# Reshaping a Nanobody Interface with an Ester Cyclase

The nanobody covers a largely nonpolar surface of an ester cyclase from a Chloroflexota bacterium. Helices contribute methionine, alanine and phenylalanine side chains, neighbouring loops expose their backbone, and a few acidic residues punctuate the patch.

Target sequence: MAITSAEMKLRQSREATIREHIDAENHHDPDRAVATFSSYQASYDVPSMGEAGQPADANAVRAMWVGIITAFPDIHIEPGPLYHGDNHVFMEVQMTGTQQADFAGIPATGRSFDARVACLYEFEEDQLVCERVYFDFAGIMRQLGVLPM

Starting nanobody sequence: QVQLVESGGGLVQAGDSLRLSCAASGRTRGLGISGWFRQALGKEREFVAVILMFLDITYYTDSVKGRFTISRDNAKNTVYLQMNSLKPEDTAVYYCARRFLFLAGSTSDPETYNYWGQGTQVTVSS

The two are predicted to dock like this:
Amino acid sequence: MAITSAEMKLRQSREATIREHIDAENHHDPDRAVATFSSYQASYDVPSMGEAGQPADANAVRAMWVGIITAFPDIHIEPGPLYHGDNHVFMEVQMTGTQQADFAGIPATGRSFDARVACLYEFEEDQLVCERVYFDFAGIMRQLGVLPM
Amino acid sequence: QVQLVESGGGLVQAGDSLRLSCAASGRTRGLGISGWFRQALGKEREFVAVILMFLDITYYTDSVKGRFTISRDNAKNTVYLQMNSLKPEDTAVYYCARRFLFLAGSTSDPETYNYWGQGTQVTVSS
């Protein structure tokens, strides 16, 4: 399958956006992270949490990241290879953190997690509009001591 | 805009039961934690019960454990507080509240809640 010059430029723009997004997250800078989304839609979708896991505007996404870095002040995301589709980019990351404050209603555990997380970045042309996040929720809860092994 | 409306309060005798309801309307997307608080005359608002709606995990303040049960009906977007074996010290205005799931901070802290109902009076006579 041949990739046109226009498609190559689109892929490069999308990758630059994703790398800036992850760098902002690893520097614990919610404003930088939110700024990587389009001006008309910033959203997350965490299917394991149903509708509760769907912050759907810039303020909600920012608040989510403030909550994450407050609860996991050492949160770190190790990026993997990027795989391009027509309107999305897929990446697996390794995510680690230690829970130092209550989060999502789970009281602080003081325990760490280390999890592989699948990230699907949805684009409209070169504009990031949603990040969909898949992970082994039960596995993370077991590592944190919330669920039995 | 989210609206929360409590119902089911009233005057009852010690030992009676009541069921409070909290109906939510509007865009409740992301509001995955629902709680009940109460405020007796001259006192600060205190935590009663919470439900984490993604797993139906519940927590209760010690004074109501075994007597009160928080539950939900997703089809009706409604959260309930079943109050059994009521005591005069349960007399208070009861408030329901909802907050976004992905926030830090204790669910027993009223400052972490984004939306509040108007309150419903529960009076338990001796």

Numbering is sequential along each chain and follows no antibody scheme. All structures and effects on binding are computed predictions, not measurements. Each variant is made from the best design so far, called the working design, and compared with it.

## Variant 1: p.Gly32Met

Following p.Gly32Met, predicted affinity decreases sharply. The binder's Gly32, in CDR1, only grazes target Ala52, and with methionine no reliable complex emerges. The likely reason is that this position has too little room for a long side chain. Glycine stays.

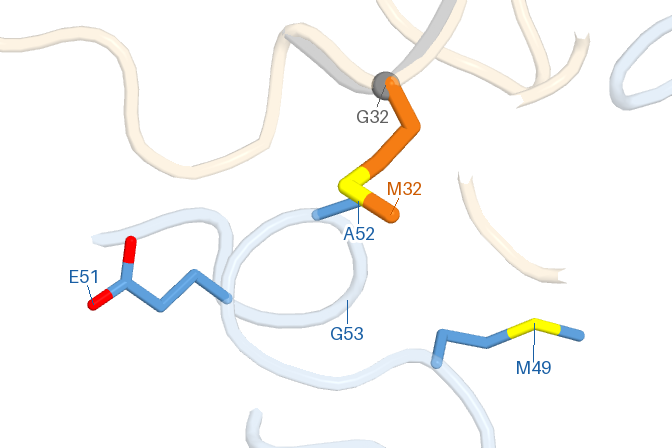
The replacement p.Gly32Met is overlaid on the earlier pose, with the old residue gray, the new orange, and target Met49, Glu51, Ala52 and Gly53 blue. These views use one predicted model apiece and draw its polar contacts as dashes; the text goes by what most predictions agree on, which may be fewer bonds.

## Variant 2: p.Arg29Tyr, p.Tyr59Ile, p.Phe102Gly, p.Leu103Arg

After p.Arg29Tyr, p.Tyr59Ile, p.Phe102Gly and p.Leu103Arg, the binder shows a large loss in expected affinity. Beforehand, its Arg29 hydrogen-bonds to target Gln54, its Tyr59 rests on target Pro107, and its Leu103 meets target Ala63 and Ala104. Binder Phe102, in CDR3, nestles among target Val46, Met49, Gly53, Pro55, Met64 and Phe103.

The variant cannot be placed with confidence and is discarded. Removing the Phe102 ring is a plausible cause, although the replacements are not separated here.

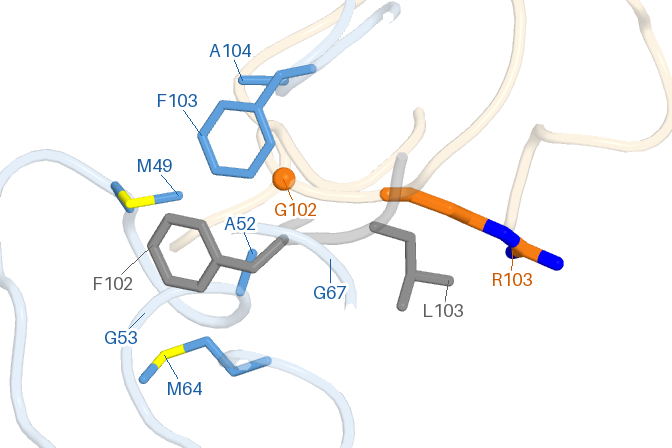
The replacements p.Phe102Gly and p.Leu103Arg appear with target Met49, Met64, Phe103 and Ala104.

## Variant 3: p.Tyr59Trp

The replacement p.Tyr59Trp neither helps nor hurts predicted binding. In CDR2, tyrosine lies against target Pro107, whereas tryptophan only brushes that residue and target Gly105. Binder Leu52 also loses its packing on the same glycine. The larger ring apparently finds no extra surface to cover, and tyrosine remains.

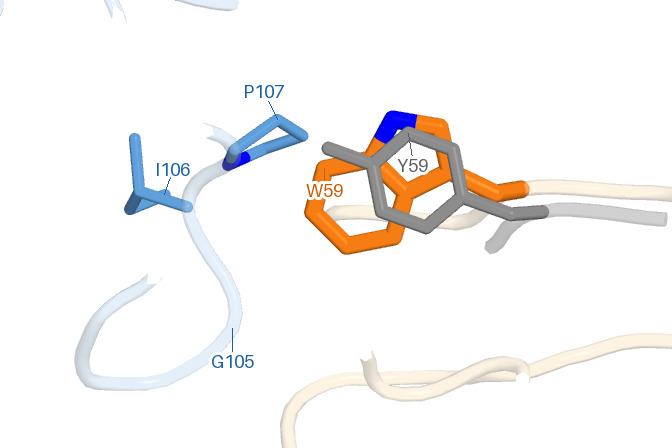
The replacement p.Tyr59Trp appears beside target Gly105, Ile106 and Pro107.

## Variant 4: p.Gly30Phe

The variant carrying p.Gly30Phe roughly matches the working design in computed binding. Binder Gly30, in CDR1, forms a backbone hydrogen bond with target Glu51; phenylalanine instead leans on target Gln54 and Pro55. Binder Ile33, Phe102 and Leu103 lose contact with target Ala104, Val46 and Ala63, respectively. Gains and losses seem to cancel, and glycine is kept.

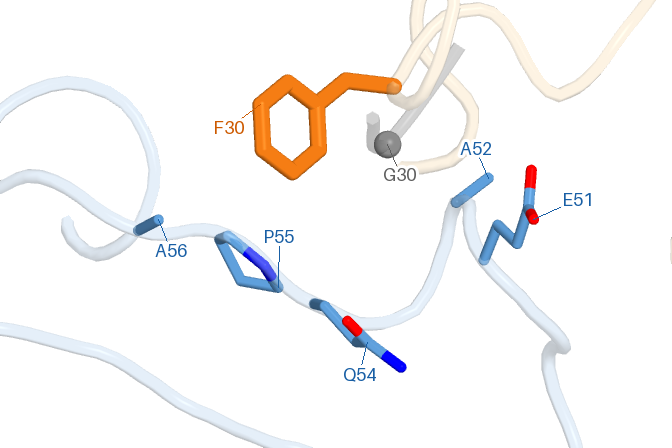
The replacement p.Gly30Phe is shown with target Glu51, Gln54 and Pro55.

## Variant 5: p.Phe102Leu

If the binder takes on p.Phe102Leu, its engagement with the target is predicted to be severely impaired. Phenylalanine occupies the hydrophobic site around target Met49, Met64 and Phe103, but leucine yields no credible binding arrangement. Hydrophobicity alone seems insufficient, perhaps because leucine lacks the ring's reach and flat face. The replacement is dropped.

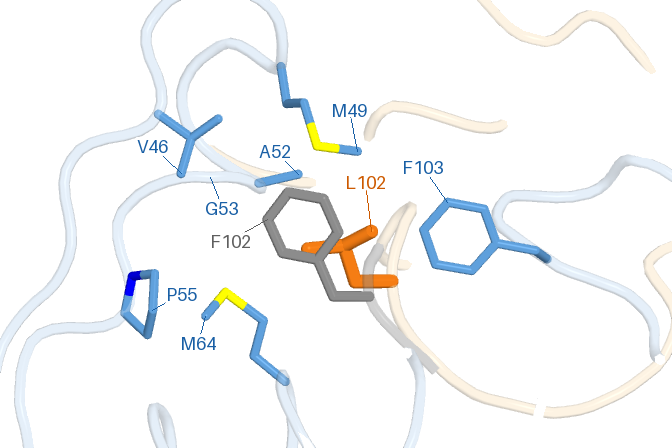
The replacement p.Phe102Leu is drawn among target Val46, Met49, Pro55, Met64 and Phe103.

## Variant 6: p.Phe102Ile

In the predictions, p.Phe102Ile appears to impair binding greatly. The ring's contacts again give way to an uncertain complex. Isoleucine and leucine branch differently yet fare alike, suggesting that the site depends on aromatic size and shape. Binder Phe102 stays.

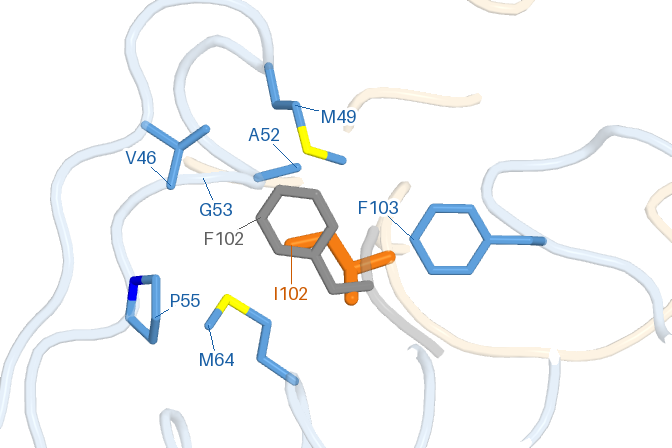
The replacement p.Phe102Ile is drawn among target Val46, Met49, Pro55, Met64 and Phe103.

## Variant 7: p.Leu52Ile, p.Tyr59Asn, p.Leu103Gln, p.Gly105Ile

Following p.Leu52Ile, p.Tyr59Asn, p.Leu103Gln and p.Gly105Ile, modelled affinity decreases. Binder Ile52 still meets target Gly105, but binder Asn59 loses target Pro107. Binder Gln103 keeps the backbone bond to target Ala104 while giving up target Ala63, and binder Ile105 loses glycine's backbone bond to target Asp102.

Elsewhere, binder Arg29 and Ala104 gain target Ala56 and Ala71, respectively, while binder Leu101 leaves target Met49. The losses presumably outweigh the gains, though no single replacement can be blamed. None is retained.

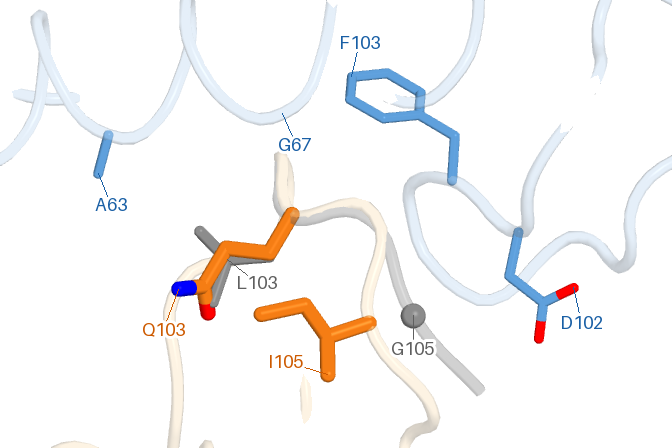
The replacements p.Leu103Gln and p.Gly105Ile appear with target Ala63, Gly67, Asp102 and Phe103.

## Variant 8: p.Gly32Phe

After p.Gly32Phe, the binder is expected to show a large loss in affinity. Where glycine sits lightly against target Ala52, phenylalanine allows no dependable placement. A rigid ring thus fares like flexible methionine, supporting the inference that bulk does not fit. Glycine remains.

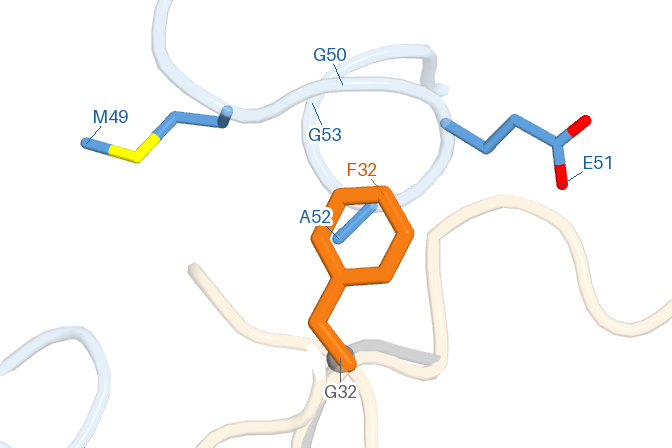
The replacement p.Gly32Phe is overlaid on the earlier pose beside target Met49 through Gly53.

## Variant 9: p.Ser106Gln

The replacement p.Ser106Gln helps predicted binding. Both residues at this CDR3 position merely skim target Asp102, so local contacts do not explain the gain. Binder Tyr59, however, acquires a hydrogen bond to the backbone of target Gly105, which may reflect a small shift in seating. This variant becomes the working design.

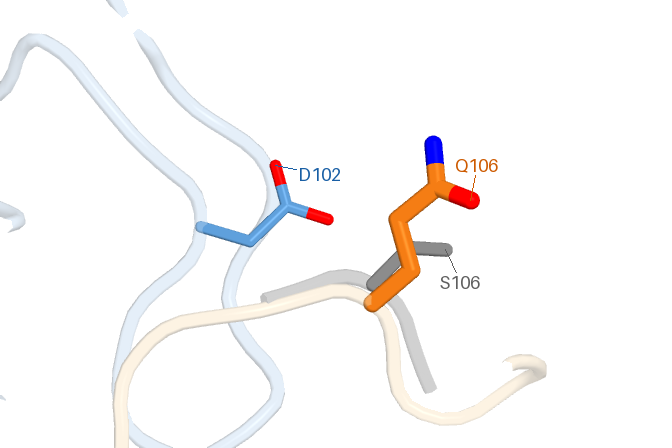
The replacement p.Ser106Gln is shown beside target Asp102.

## Variant 10: p.Gly105Ala

The variant carrying p.Gly105Ala outperforms the working design in computed binding. Alanine gives up glycine's backbone hydrogen bond to target Asp102, and binder Phe102 and Leu103 lose target Val46 and Ala63, respectively. In exchange, binder Thr28 hydrogen-bonds to target Glu51, and binder Phe100 settles against target Pro55 and Ala63. A methyl group may restrain CDR3 usefully without isoleucine's bulk. The replacement is carried forward.

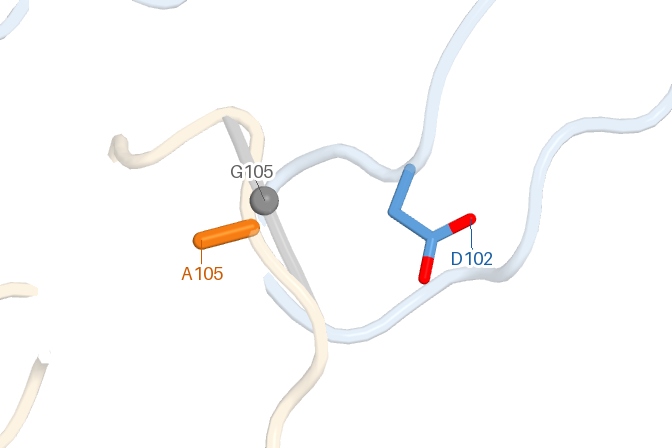
The replacement p.Gly105Ala is shown beside target Asp102.

## Variant 11: p.Ala104Ile

If the binder takes on p.Ala104Ile, its modelled engagement is strongly impaired. Binder Ala104 fits against a target helix at Gly67, Thr70 and Ala71, whereas isoleucine gives no trustworthy complex. A glycine on a helix face permits close approach, which a branched side chain probably obstructs. Alanine stays.

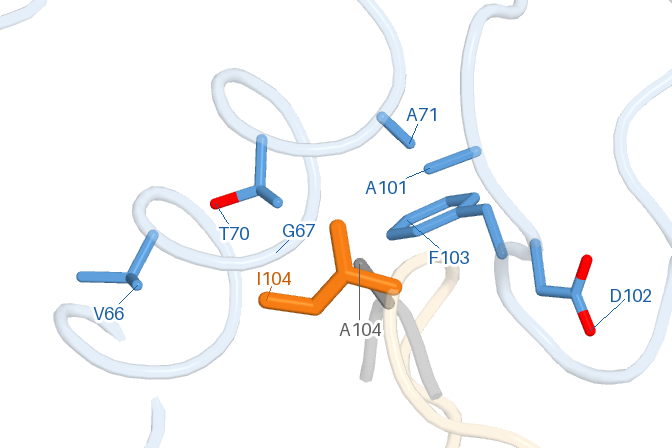
The replacement p.Ala104Ile is overlaid on the earlier pose near target Gly67, Thr70 and Ala71.

## Variant 12: p.Gln106Lys

The replacement p.Gln106Lys appears to have essentially no effect on predicted binding. Lysine, like glutamine, makes only glancing contact with target Asp102. Opposite charges need not form a useful salt bridge simply because they are neighbours. The working design keeps glutamine.

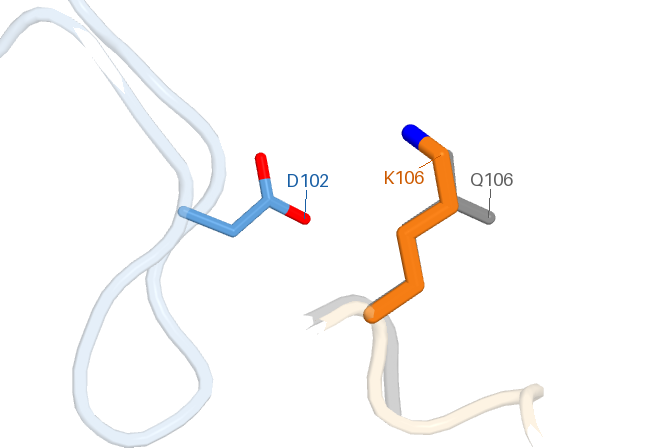
The replacement p.Gln106Lys is shown beside target Asp102.

## Variant 13: p.Leu103Pro

Following p.Leu103Pro, expected affinity decreases steeply. Binder Leu103 shares a backbone hydrogen bond with target Ala104, but the proline variant finds no convincing orientation. Proline lacks an amide hydrogen and restricts backbone angles, so it may break this bond or distort CDR3. It is not adopted.

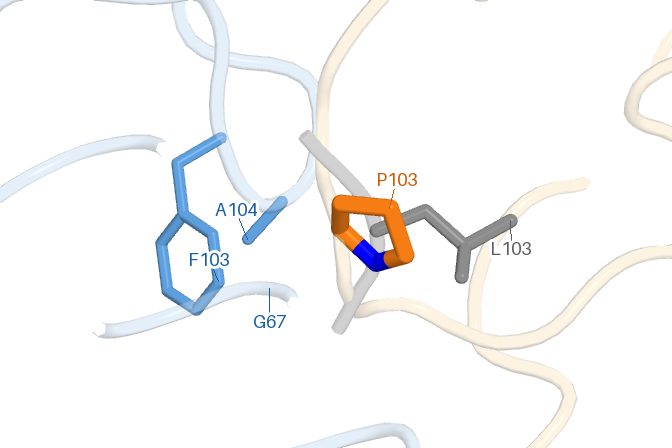
The replacement p.Leu103Pro is overlaid on the earlier pose near target Gly67, Phe103 and Ala104.

## Variant 14: p.Leu101Ala, p.Leu103Tyr, p.Gln106Lys, p.Asn114Asp

After p.Leu101Ala, p.Leu103Tyr, p.Gln106Lys and p.Asn114Asp, the binder shows a gain in predicted affinity. Binder Ala101 only grazes target Ala52 and Ala104, where leucine packs, and binder Tyr103 preserves the backbone bond to target Ala104. Binder position 106 still skims target Asp102, and position 114 makes no stable contact with either side chain.

Meanwhile, the backbone of binder Arg29 gains a hydrogen bond to target Glu51, and binder Phe54 reaches target Ala52 and Ala104, possibly using space vacated by binder Leu101. Credit belongs to the set, and all four replacements enter the working design.

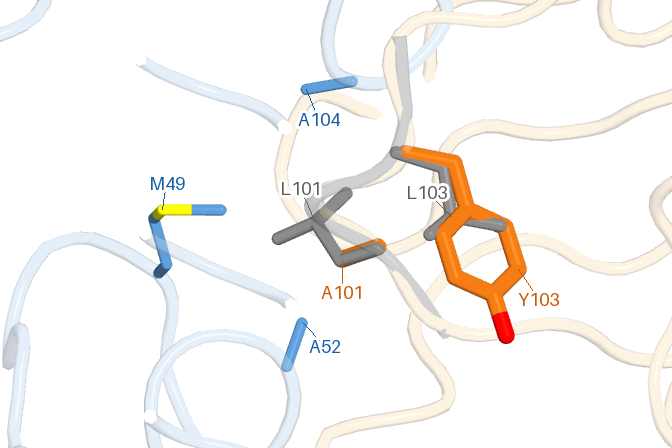
The replacements p.Leu101Ala and p.Leu103Tyr appear with target Met49, Ala52 and Ala104.

## Variant 15: p.Phe100Leu

The replacement p.Phe100Leu hurts computed binding. Binder Phe100, in CDR3, spans target Pro55, Ala60, Ala63 and Met64, of which leucine retains only Ala60. A new contact between binder Arg29 and target Ala56 apparently cannot offset the lost nonpolar coverage. Phenylalanine stays.

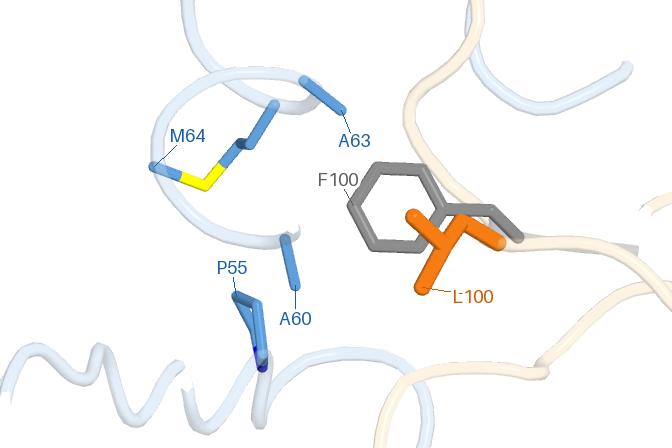
The replacement p.Phe100Leu appears with target Pro55, Ala60, Ala63 and Met64.

## The final design and the target's preferences

Variant 14 is the best overall, with predicted binding far better than that of the starting nanobody. Relative to the start, it carries p.Leu101Ala, p.Leu103Tyr, p.Gly105Ala, p.Ser106Lys and p.Asn114Asp.

Final sequence: QVQLVESGGGLVQAGDSLRLSCAASGRTRGLGISGWFRQALGKEREFVAVILMFLDITYYTDSVKGRFTISRDNAKNTVYLQMNSLKPEDTAVYYCARRFAFYAAKTSDPETYDYWGQGTQVTVSS

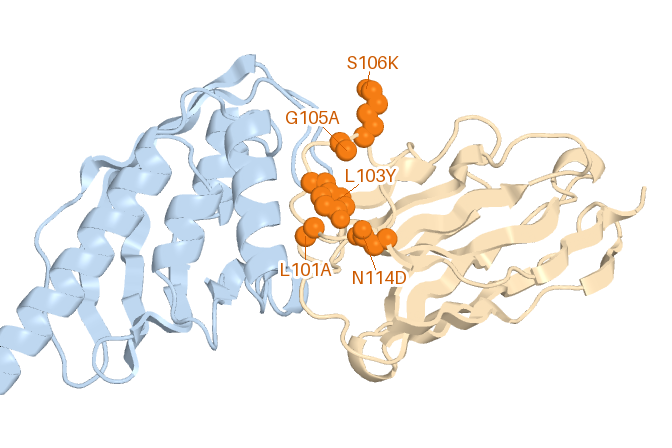
The final complex shows the target in pale blue, the binder in pale orange, and side chains that differ from the start as orange spheres.

The predictions favor aromatic rings over the target's nonpolar surface: binder Phe102 among target Met49, Met64 and Phe103, binder Phe100 across target Pro55 and the nearby helix, and binder Phe54 against target Met49 and Phe137. Hydrogen bonds complete the modelled interface, joining binder residues 28 to 30 to target Glu51, binder Tyr59 to target Gly105, and the backbone of binder residue 103 to target Ala104.

They also favor small residues in the binder at Gly32, Ala104 and Ala105. Glutamine and lysine serve about equally at binder position 106, while its Ala101, Tyr103 and Asp114 are supported only in combination. The binder changes to avoid, according to the predictions, are bulk at 32 or 104, proline at 103, and aliphatic substitutes for the rings at 100 and 102.